# Editing a nanobody against a bacterial DUF4258 domain-containing protein

Target: MRVLSEVVITNPRGWAVDTYVIIFLLELKKAVASKQFAVIPREKNNAFLARCGMTPAEREELVAGLTSHDYMSGPEYDRDYPKEQDIWKFKKRFGRREIYIKLKLVTKGNGYYAKCLSFHD

Starting nanobody, numbered sequentially along its chain: QVQLQESGGGLVQAGGSLRLSCAASGNTFSIDGMGWYRQAPGKEREFVAGIPFRTAVYADSVKGRFTISRDNAKNTVYLQMNSLKPEDTAVYYCAAQDLREDTSYWGQGTQVTVSS

Modelled complex:
């Protein structure tokens, strides 16, 4: 895992996506730790927890434990919410399953509220 | 489409302070990070400070002296420059990065001159 200071020094015109992934995950961890996190209550998300026997607390822990190796793609425009920040996608192996995770950091005052839009196989 | 306007540059004695402002307008929701770069005569443009998302990052030469901050309500980024040195003399540029469009936006620059 690359440390933030090393990446910053090497990119005078801007930061690479991998640097932003690292910082996104740092901000996500802060949001989760300060209880500024929710998973959108969509049927697919709820059904997945029931099938796996996973608790909401275990889901939260898995999300907070994401690393840059779990990054799949993004940022991606959210057509449903054009005045919110973009979507970032992750993929995490859990046993024999692959969990697809869509996250965004929505500005709230001078901090972030983290929304998990998708958490399912 | 994002437009950036810098302000707050000027002439200051060594040891003094200045506060630069960069106001963003247009599609500001597309901006992933903002920052400050500087260019002294005859030198390449160099990174000074940035705030990808809301995490402040600094070049080694300014750590402990400069502070970057962001006011989301005003779409404005600030660079508080303390303990200024003659080697900080440069044109300071605000930059904004849009990762999805693979595009950077730049301000016109503001001159900072630090005299002994």
């Amino acid at each position: 895992m690359r440390v933030l200071s090393e990446v910053v020094i090497t990119n005078p015109r801007g930061w690479a996506v991998d640097t932003y992934v690292i910082i996104f995950l740092l901000e996500l961890k802060k949001a989760v730790a300060s209880k500024q996190f929710a998973v959108i209550p969509r049927e697919k998300n709820n059904a997945f927890l029931a099938r796996c026997g996973m608790t909401p607390a275990e889901r939260e822990e898995l999300v907070a434990g994401l690393t840059s190796h779990d990054y799949m793609s993004g940022p991606e425009y959210d057509r449903d919410y054009p005045k919110e920040q973009d979507i970032w996608k992750f993929k995490k192996r859990f046993g024999r399953r692959e969990i697809y995770i869509k996250l965004k950091l929505v500005t709230k005052g001078n901090g972030y509220y983290a929304k998990c839009l998708s958490f399912h196989d | 489409q994002v437009q950036l306007q810098e302000s707050g540059g000027g002439l200051v004695q060594a040891g003094g302070s200045l506060r630069l402002s960069c106001a963003a307008s247009g599609n500001t929701f597309s901006i992933d990070g903002m920052g400050w770069y500087r260019q002294a005569p005859g030198k390449e443009r160099e990174f000074v400070a940035g705030i990808p998302f809301r995490t402040a990052v600094y070049a080694d030469s300014v750590k402990g002296r400069f502070t970057i901050s962001r006011d989301n309500a005003k779409n404005t980024v600030y660079l508080q420059m303390n303990s200024l040195k003659p080697e900080d003399t440069a044109v300071y540029y605000c930059a904004a990065q849009d990762l999805r469009e693979d595009t950077s936006y730049w301000g016109q620059g503001t001159q900072v001159t630090v005299s002994s």

All structures and outcomes here are computational predictions, and none has been measured in an assay.

## G33->M + P52->H + F53->N

This mutant is predicted to be very harmful, and the starting design stays. Originally, CDR1 residue G33 grazes the target's helical Y20, while P52 and F53 in CDR2 cover target W15, Y20, I23, F24, W88 and Y112 between them. The mutant cannot be placed reliably. Putting polar side chains on this hydrophobic surface is a plausible cause, though methionine could also crowd it.

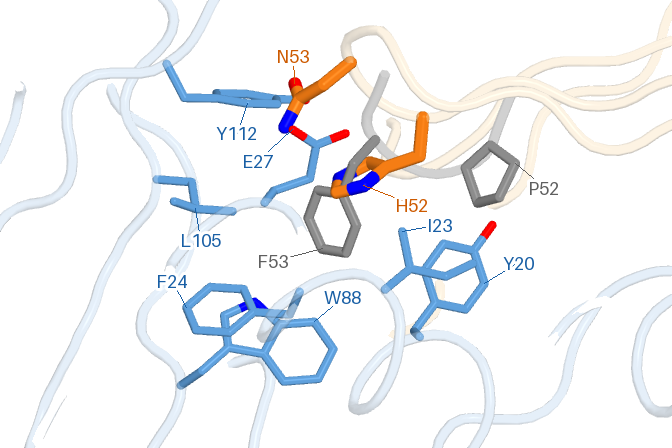
F53->N and P52->H overlaid on the earlier pose near target Y20, I23 and F24, with old side chains gray, new ones orange and target residues blue. Only one of the repeated predictions is pictured each time, with dashes for its possible hydrogen bonds; the discussion ignores those that don't recur across predictions.

## F29->L + D32->I + L99->Y

The second mutant also ranks far worse than the start. In the unedited CDR1, F29 lies against target K83, and D32 meets target Y20 close to the like-charged D86. In CDR3, L99 fits among target Y20, P75 and W88. Isoleucine removes a possible repulsion, but no dependable pose emerges to show which edit is at fault.

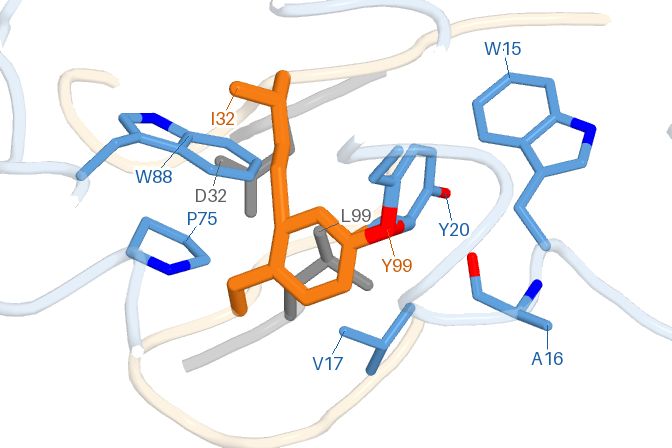
L99->Y and D32->I beside target Y20, P75 and W88.

## P52->I + L99->Y

This pair is predicted to be harmful and is set aside. Binder I52 keeps proline's contacts with target Y20 and I23 but misses W15, while binder Y99 reaches target A16 and leaves W88. Nanobody R54 gains a salt bridge to target E27, but F47 and F53 lose target W15 and W88, respectively. Poorer coverage of these tryptophans may contribute.

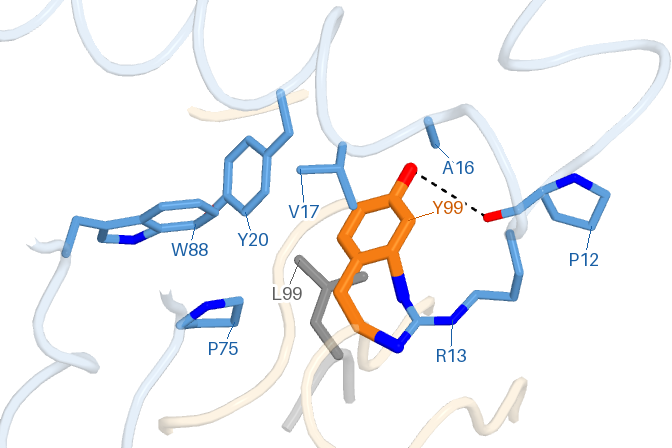
L99->Y among target A16, Y20, P75 and W88.

## P52->S + R54->K

Changing these CDR2 residues ranks far worse than the start and leaves the pose uncertain. Serine offers less nonpolar surface than proline to target W15, Y20 and I23. Lysine keeps the charge but lacks the flat guanidinium of R54, a residue that lies along the target's N110–Y112 stretch and hydrogen-bonds to the N110 backbone. Either loss could matter.

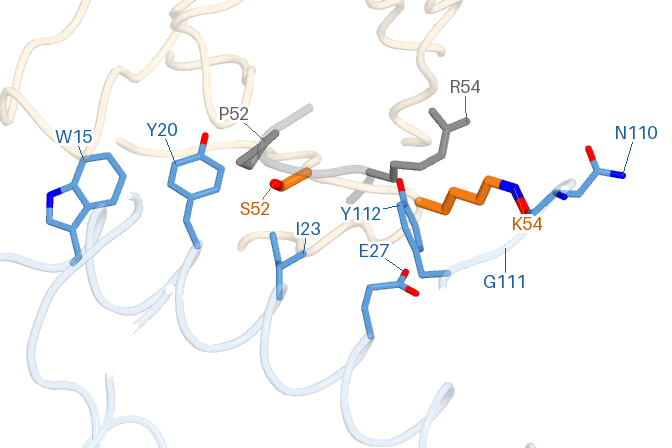
R54->K and P52->S near target W15, I23, N110 and Y112.

## D32->N + P52->I

Together these edits are predicted to be advantageous, giving the best design so far. Binder N32 still meets target Y20 but brings no negative charge near D86, and I52 covers target W15, Y20 and I23 as proline did. Nanobody R54 trades its hydrogen bond to target N110 for a salt bridge with E27, N72 bonds to target Y112, and F53 leaves target Y20 and W88 while gaining E27.

Since I52 also appears in a mutant that ranks worse, its partner edit evidently matters. Relief of charge repulsion is a reasonable, though unisolated, explanation.

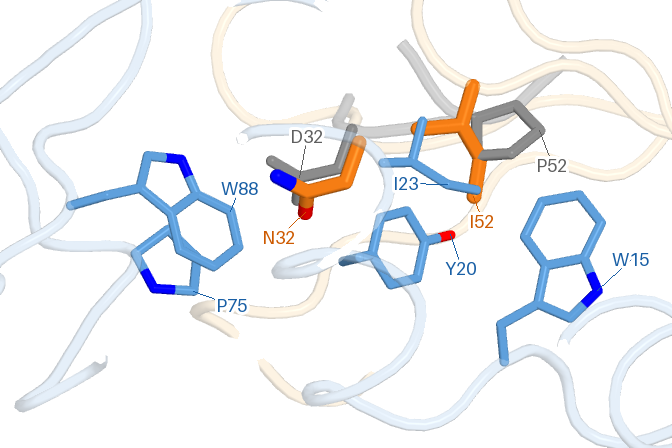
P52->I and D32->N with target W15, Y20 and I23.

## G33->I + R54->W

Against the new best design, this mutant is predicted to be highly damaging. Binder I33 presses on target Y20, which glycine only skimmed. Binder W54 spreads over target L105, T107, G111 and Y112 and makes a backbone hydrogen bond with E27, but the salt bridge is gone. The pose moves, separating nanobody N32 from target Y20 and F47 from target W15. The added bulk seems to displace existing contacts.

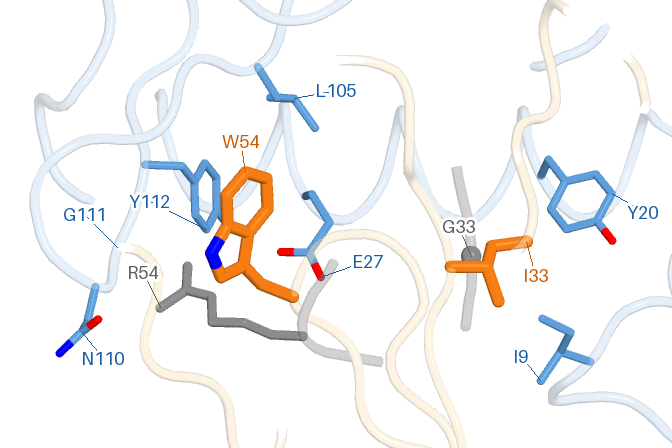
R54->W and G33->I near target Y20, E27, L105 and Y112.

## G33->K + G50->Q

Replacing both glycines ranks far worse. Binder K33 hydrogen-bonds to target Y20, and Q50 in CDR2 only brushes target P12 and W15, much as glycine brushed W15. Again the nanobody shifts, with N32 losing target Y20 and F47 losing target W15. The recurring pattern suggests little room for a large side chain at position 33.

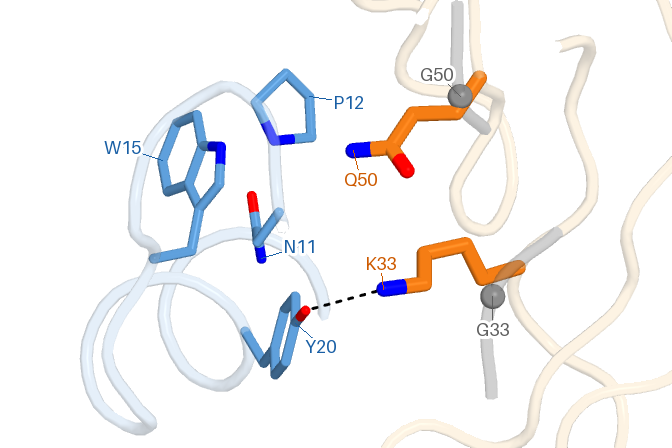
G33->K and G50->Q beside target P12, W15 and Y20.

## F53->R + L99->Y

A large drop is predicted for this pair, with no trustworthy pose. In the best design so far, F53 sits against target I23, F24 and E27 on the helix and L105 and Y112 on the strands, while L99 touches target V17, Y20, P75 and W88. Arginine might pair with E27, but it would bring charge into a mostly nonpolar site, and tyrosine may fit leucine's space poorly.

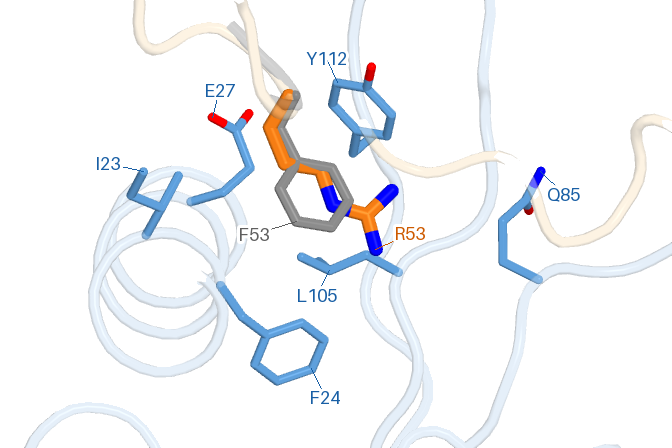
F53->R overlaid on the earlier pose among target I23, F24, E27 and Y112.

## I52->V + F53->R + L99->Y

This mutant likewise ranks far worse than the best design so far, and its placement is unresolved. Valine shortens the side chain covering target W15, Y20 and I23. It does not rescue the other two edits, and its own effect cannot be read from this result.

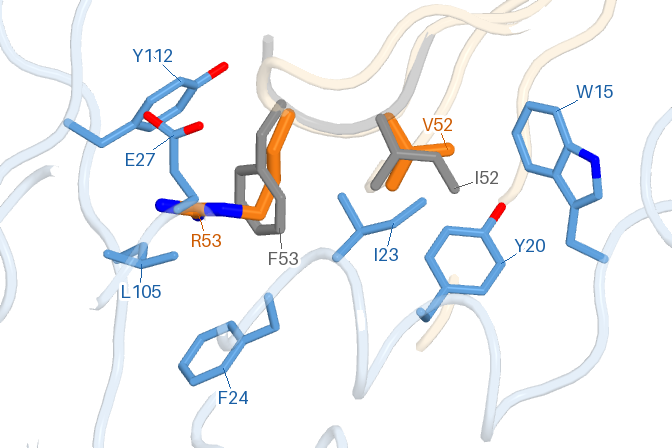
F53->R and I52->V overlaid on the earlier pose near target W15, I23 and F24.

## F53->Y + S104->T

These conservative edits are predicted to be helpful, and both are carried forward. Binder Y53 retains phenylalanine's contacts with target I23, F24, E27, L105 and Y112. In CDR3, T104 hydrogen-bonds to the backbone of target loop residue R13, which serine hardly reached, although nanobody L99 loses target V17. Keeping the ring while adding a polar anchor may explain the gain, but neither edit is tested alone.

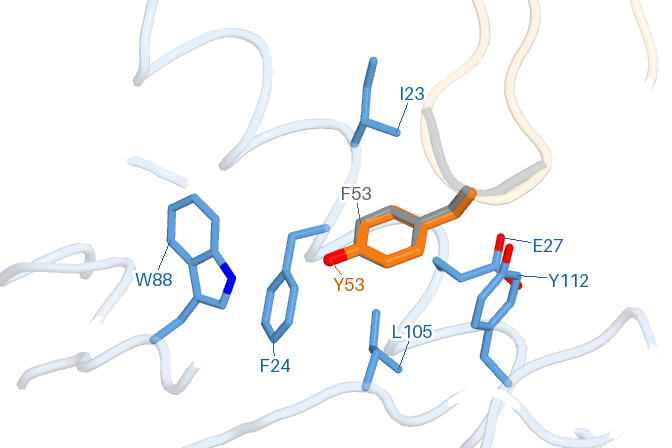
F53->Y against target I23, F24, E27, L105 and Y112.

## F29->P + Y53->D

The combination is predicted to be very damaging and yields no reliable complex. Proline removes the ring lying against target K83 and E84 and constrains the CDR1 backbone. Aspartate strips the ring from the hydrophobic site and would put a negative charge near target E27, a likely liability.

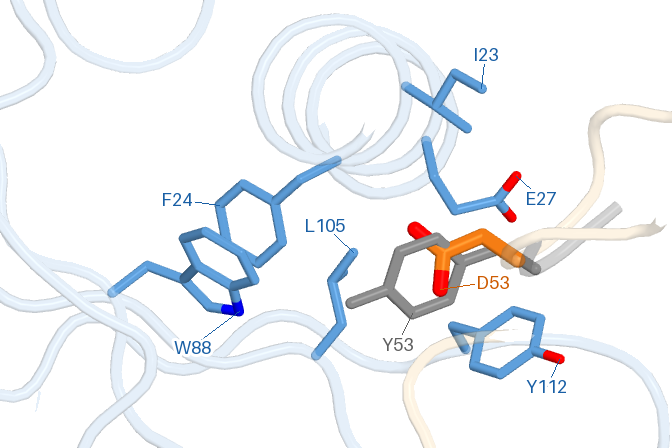
Y53->D overlaid on the earlier pose near target I23, F24 and E27.

## I51->M + Y53->M + Q97->Y

This mutant ranks worse than the best design so far. Position 51 in CDR2 loses its faint contact with target W15, and M53 keeps most of tyrosine's partners but misses target F24. In CDR3, Q97 had hydrogen-bonded to target Y20 and the W15 backbone, whereas Y97 rests against target I9, N11 and Y20 without those bonds. The pose shifts, and framework Y37 and F47 leave target P12 and W15. Lost polar anchoring and the missing ring at 53 may both contribute.

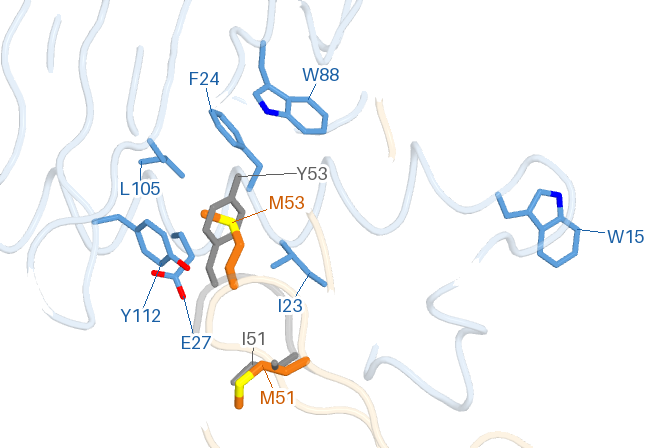
Y53->M and I51->M near target W15, I23, F24 and Y112.

## R54->I + R100->Y

Removing both arginines is predicted to be strongly harmful. Binder I54 lies along target T107 and N110–Y112, with a backbone hydrogen bond to Y112. In CDR3, Y100 keeps arginine's contacts with the target's P75–Y77 loop and D86, hydrogen-bonding to D86 and the Y77 backbone. However, the salt bridges to target E27 and D86 vanish, and the shifted pose takes nanobody Y53 off target I23. The new hydrogen bonds appear to be poor substitutes for charge pairing.

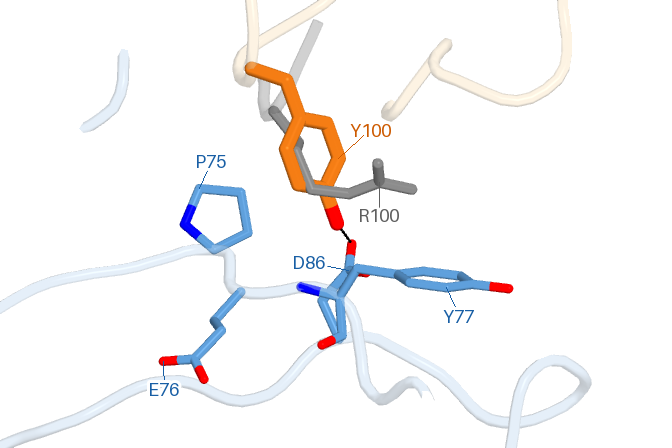
R100->Y beside target P75, E76, Y77 and D86.

## N32->R + Y53->F

The resulting mutant ranks far worse. Binder R32 keeps the contact with target Y20 and adds a salt bridge to D86, while F53 touches the same residues as tyrosine. Meanwhile, nanobody R100 loses its close fit against target D86, and L99 leaves target W88. Because phenylalanine served in earlier best designs, R32 is the likelier culprit, perhaps by competing with R100.

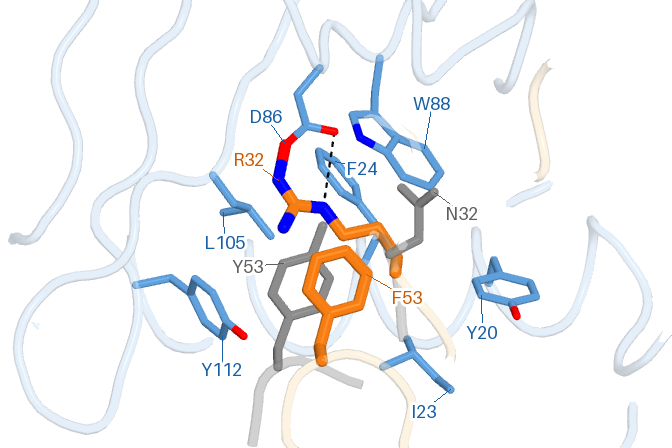
Y53->F and N32->R with target Y20, F24, D86 and Y112.

## Y53->S + T104->V

Here the predicted damage is large. Binder S53 hydrogen-bonds to target E27 and Y112 but no longer covers I23, F24 or L105, and its neighbor R54 loses close contact with target E27 and Y112. Binder V104 still touches target R13 but lacks the hydroxyl to bond to its backbone. Both an emptied hydrophobic site and a lost anchor probably count against the mutant.

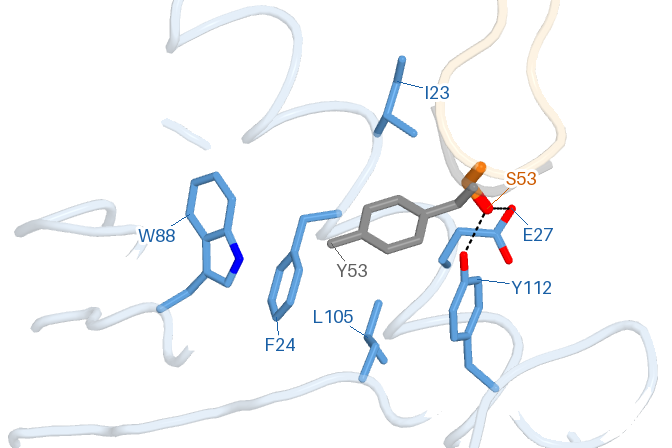
Y53->S among target I23, F24, E27 and Y112.

## F29->S + Q97->D + D98->V

These edits are predicted to be advantageous, and the mutant becomes the best design so far. Binder S29 replaces the ring's contacts with target K83 and E84 with a hydrogen bond to the K83 backbone. Binder D97 still touches and hydrogen-bonds to target Y20 but gives up G14 and the W15 backbone. Position 98 in CDR3 has no lasting target contact before or after. A small polar residue may suit the charged K83 loop, but the contacts do not fully explain the gain.

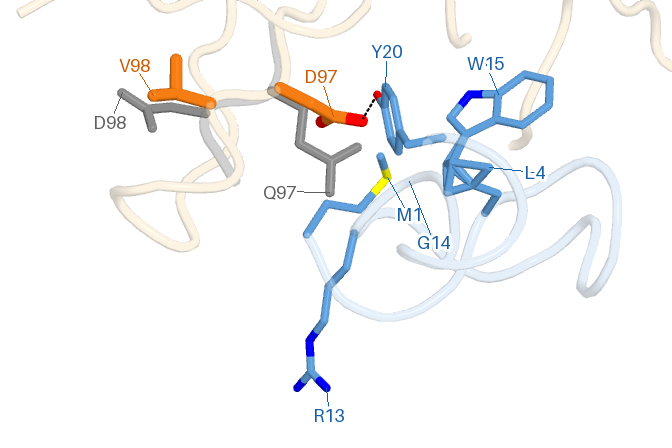
Q97->D and D98->V near target G14, W15 and Y20.

## G50->R + D102->N

This pair is predicted to be tolerated, ranking about level with the best design so far, and is not adopted. Binder R50 only grazes target Y20, where glycine grazed W15, and CDR3 position 102 makes no persistent contact in either form. Both appear peripheral, so a long side chain can evidently be accommodated at 50.

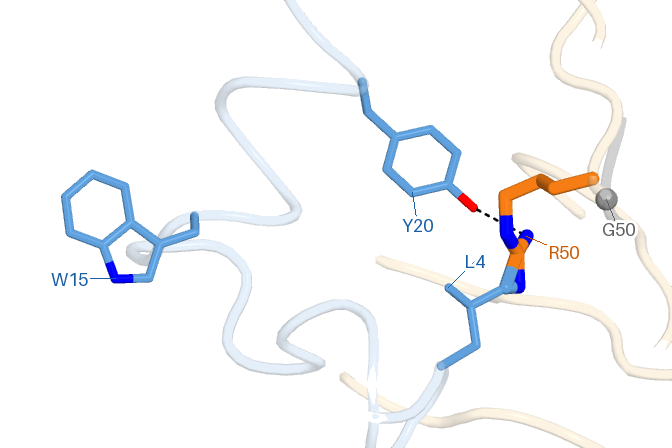
G50->R near target W15 and Y20.

## N32->R + R54->Y

With these edits the design ranks far worse and cannot be positioned with confidence. Tyrosine cannot reproduce R54's salt bridge to target E27, and arginine replaces the compact N32 beside target Y20. The result agrees with earlier setbacks involving each position, without separating them.

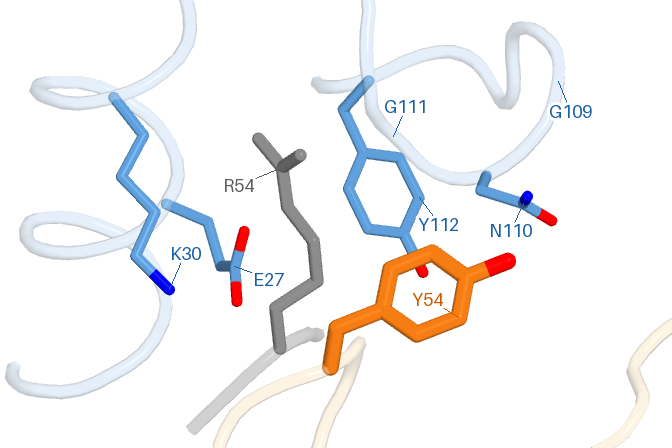
R54->Y near target E27, N110 and Y112.

## I52->K + Y53->R + D102->L

This mutant is predicted to be very harmful, and no credible pose is found. Lysine and arginine replace the residues covering target W15, Y20, I23, F24, L105 and Y112. Since binder position 102 had no stable contact, adjacent positive charges on this hydrophobic surface are the more probable cause.

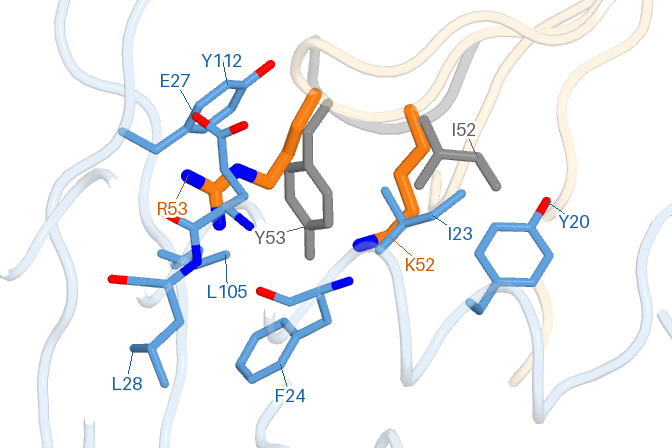
Y53->R and I52->K overlaid on the earlier pose near target Y20, I23 and F24.

## The resulting design

The best design overall carries F29->S + D32->N + P52->I + F53->Y + Q97->D + D98->V + S104->T. It ranks far better than the start, and its interface is predicted with confidence.

Final sequence: QVQLQESGGGLVQAGGSLRLSCAASGNTSSINGMGWYRQAPGKEREFVAGIIYRTAVYADSVKGRFTISRDNAKNTVYLQMNSLKPEDTAVYYCAADVLREDTTYWGQGTQVTVSS

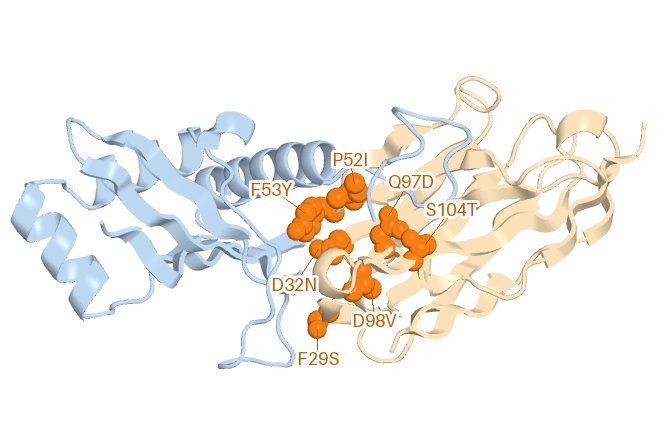
The whole final complex, with the target pale blue, the nanobody pale orange and side chains that differ from the start as orange spheres.

## What this target wants from a binder

The predictions favor a hydrophobic center, although every edit was tested in combination and individual preferences remain inferences. Binder position 52 suits a nonpolar residue such as isoleucine over target W15, Y20 and I23, and position 53 an aromatic ring against target I23, F24, L105 and Y112. Leucine at 99 fits target Y20, P75 and W88, while framework F47 and Y37 cover target W15 and P12.

Around this center, the predictions favor arginines at 54 and 100, paired with target E27 and D86, and a neutral asparagine at 32. Compact polar residues supply hydrogen bonds: binder S29 to the target's K83 backbone, D97 to its Y20, T104 to its R13 backbone, and framework N72 to its N110 and Y112.

The predictions argue against charged or small polar residues at 52 and 53, bulk at 33, arginine at 32, tyrosine at 99, and giving up either salt bridge. Mutants that gain contacts while shifting the nanobody's pose consistently rank worse.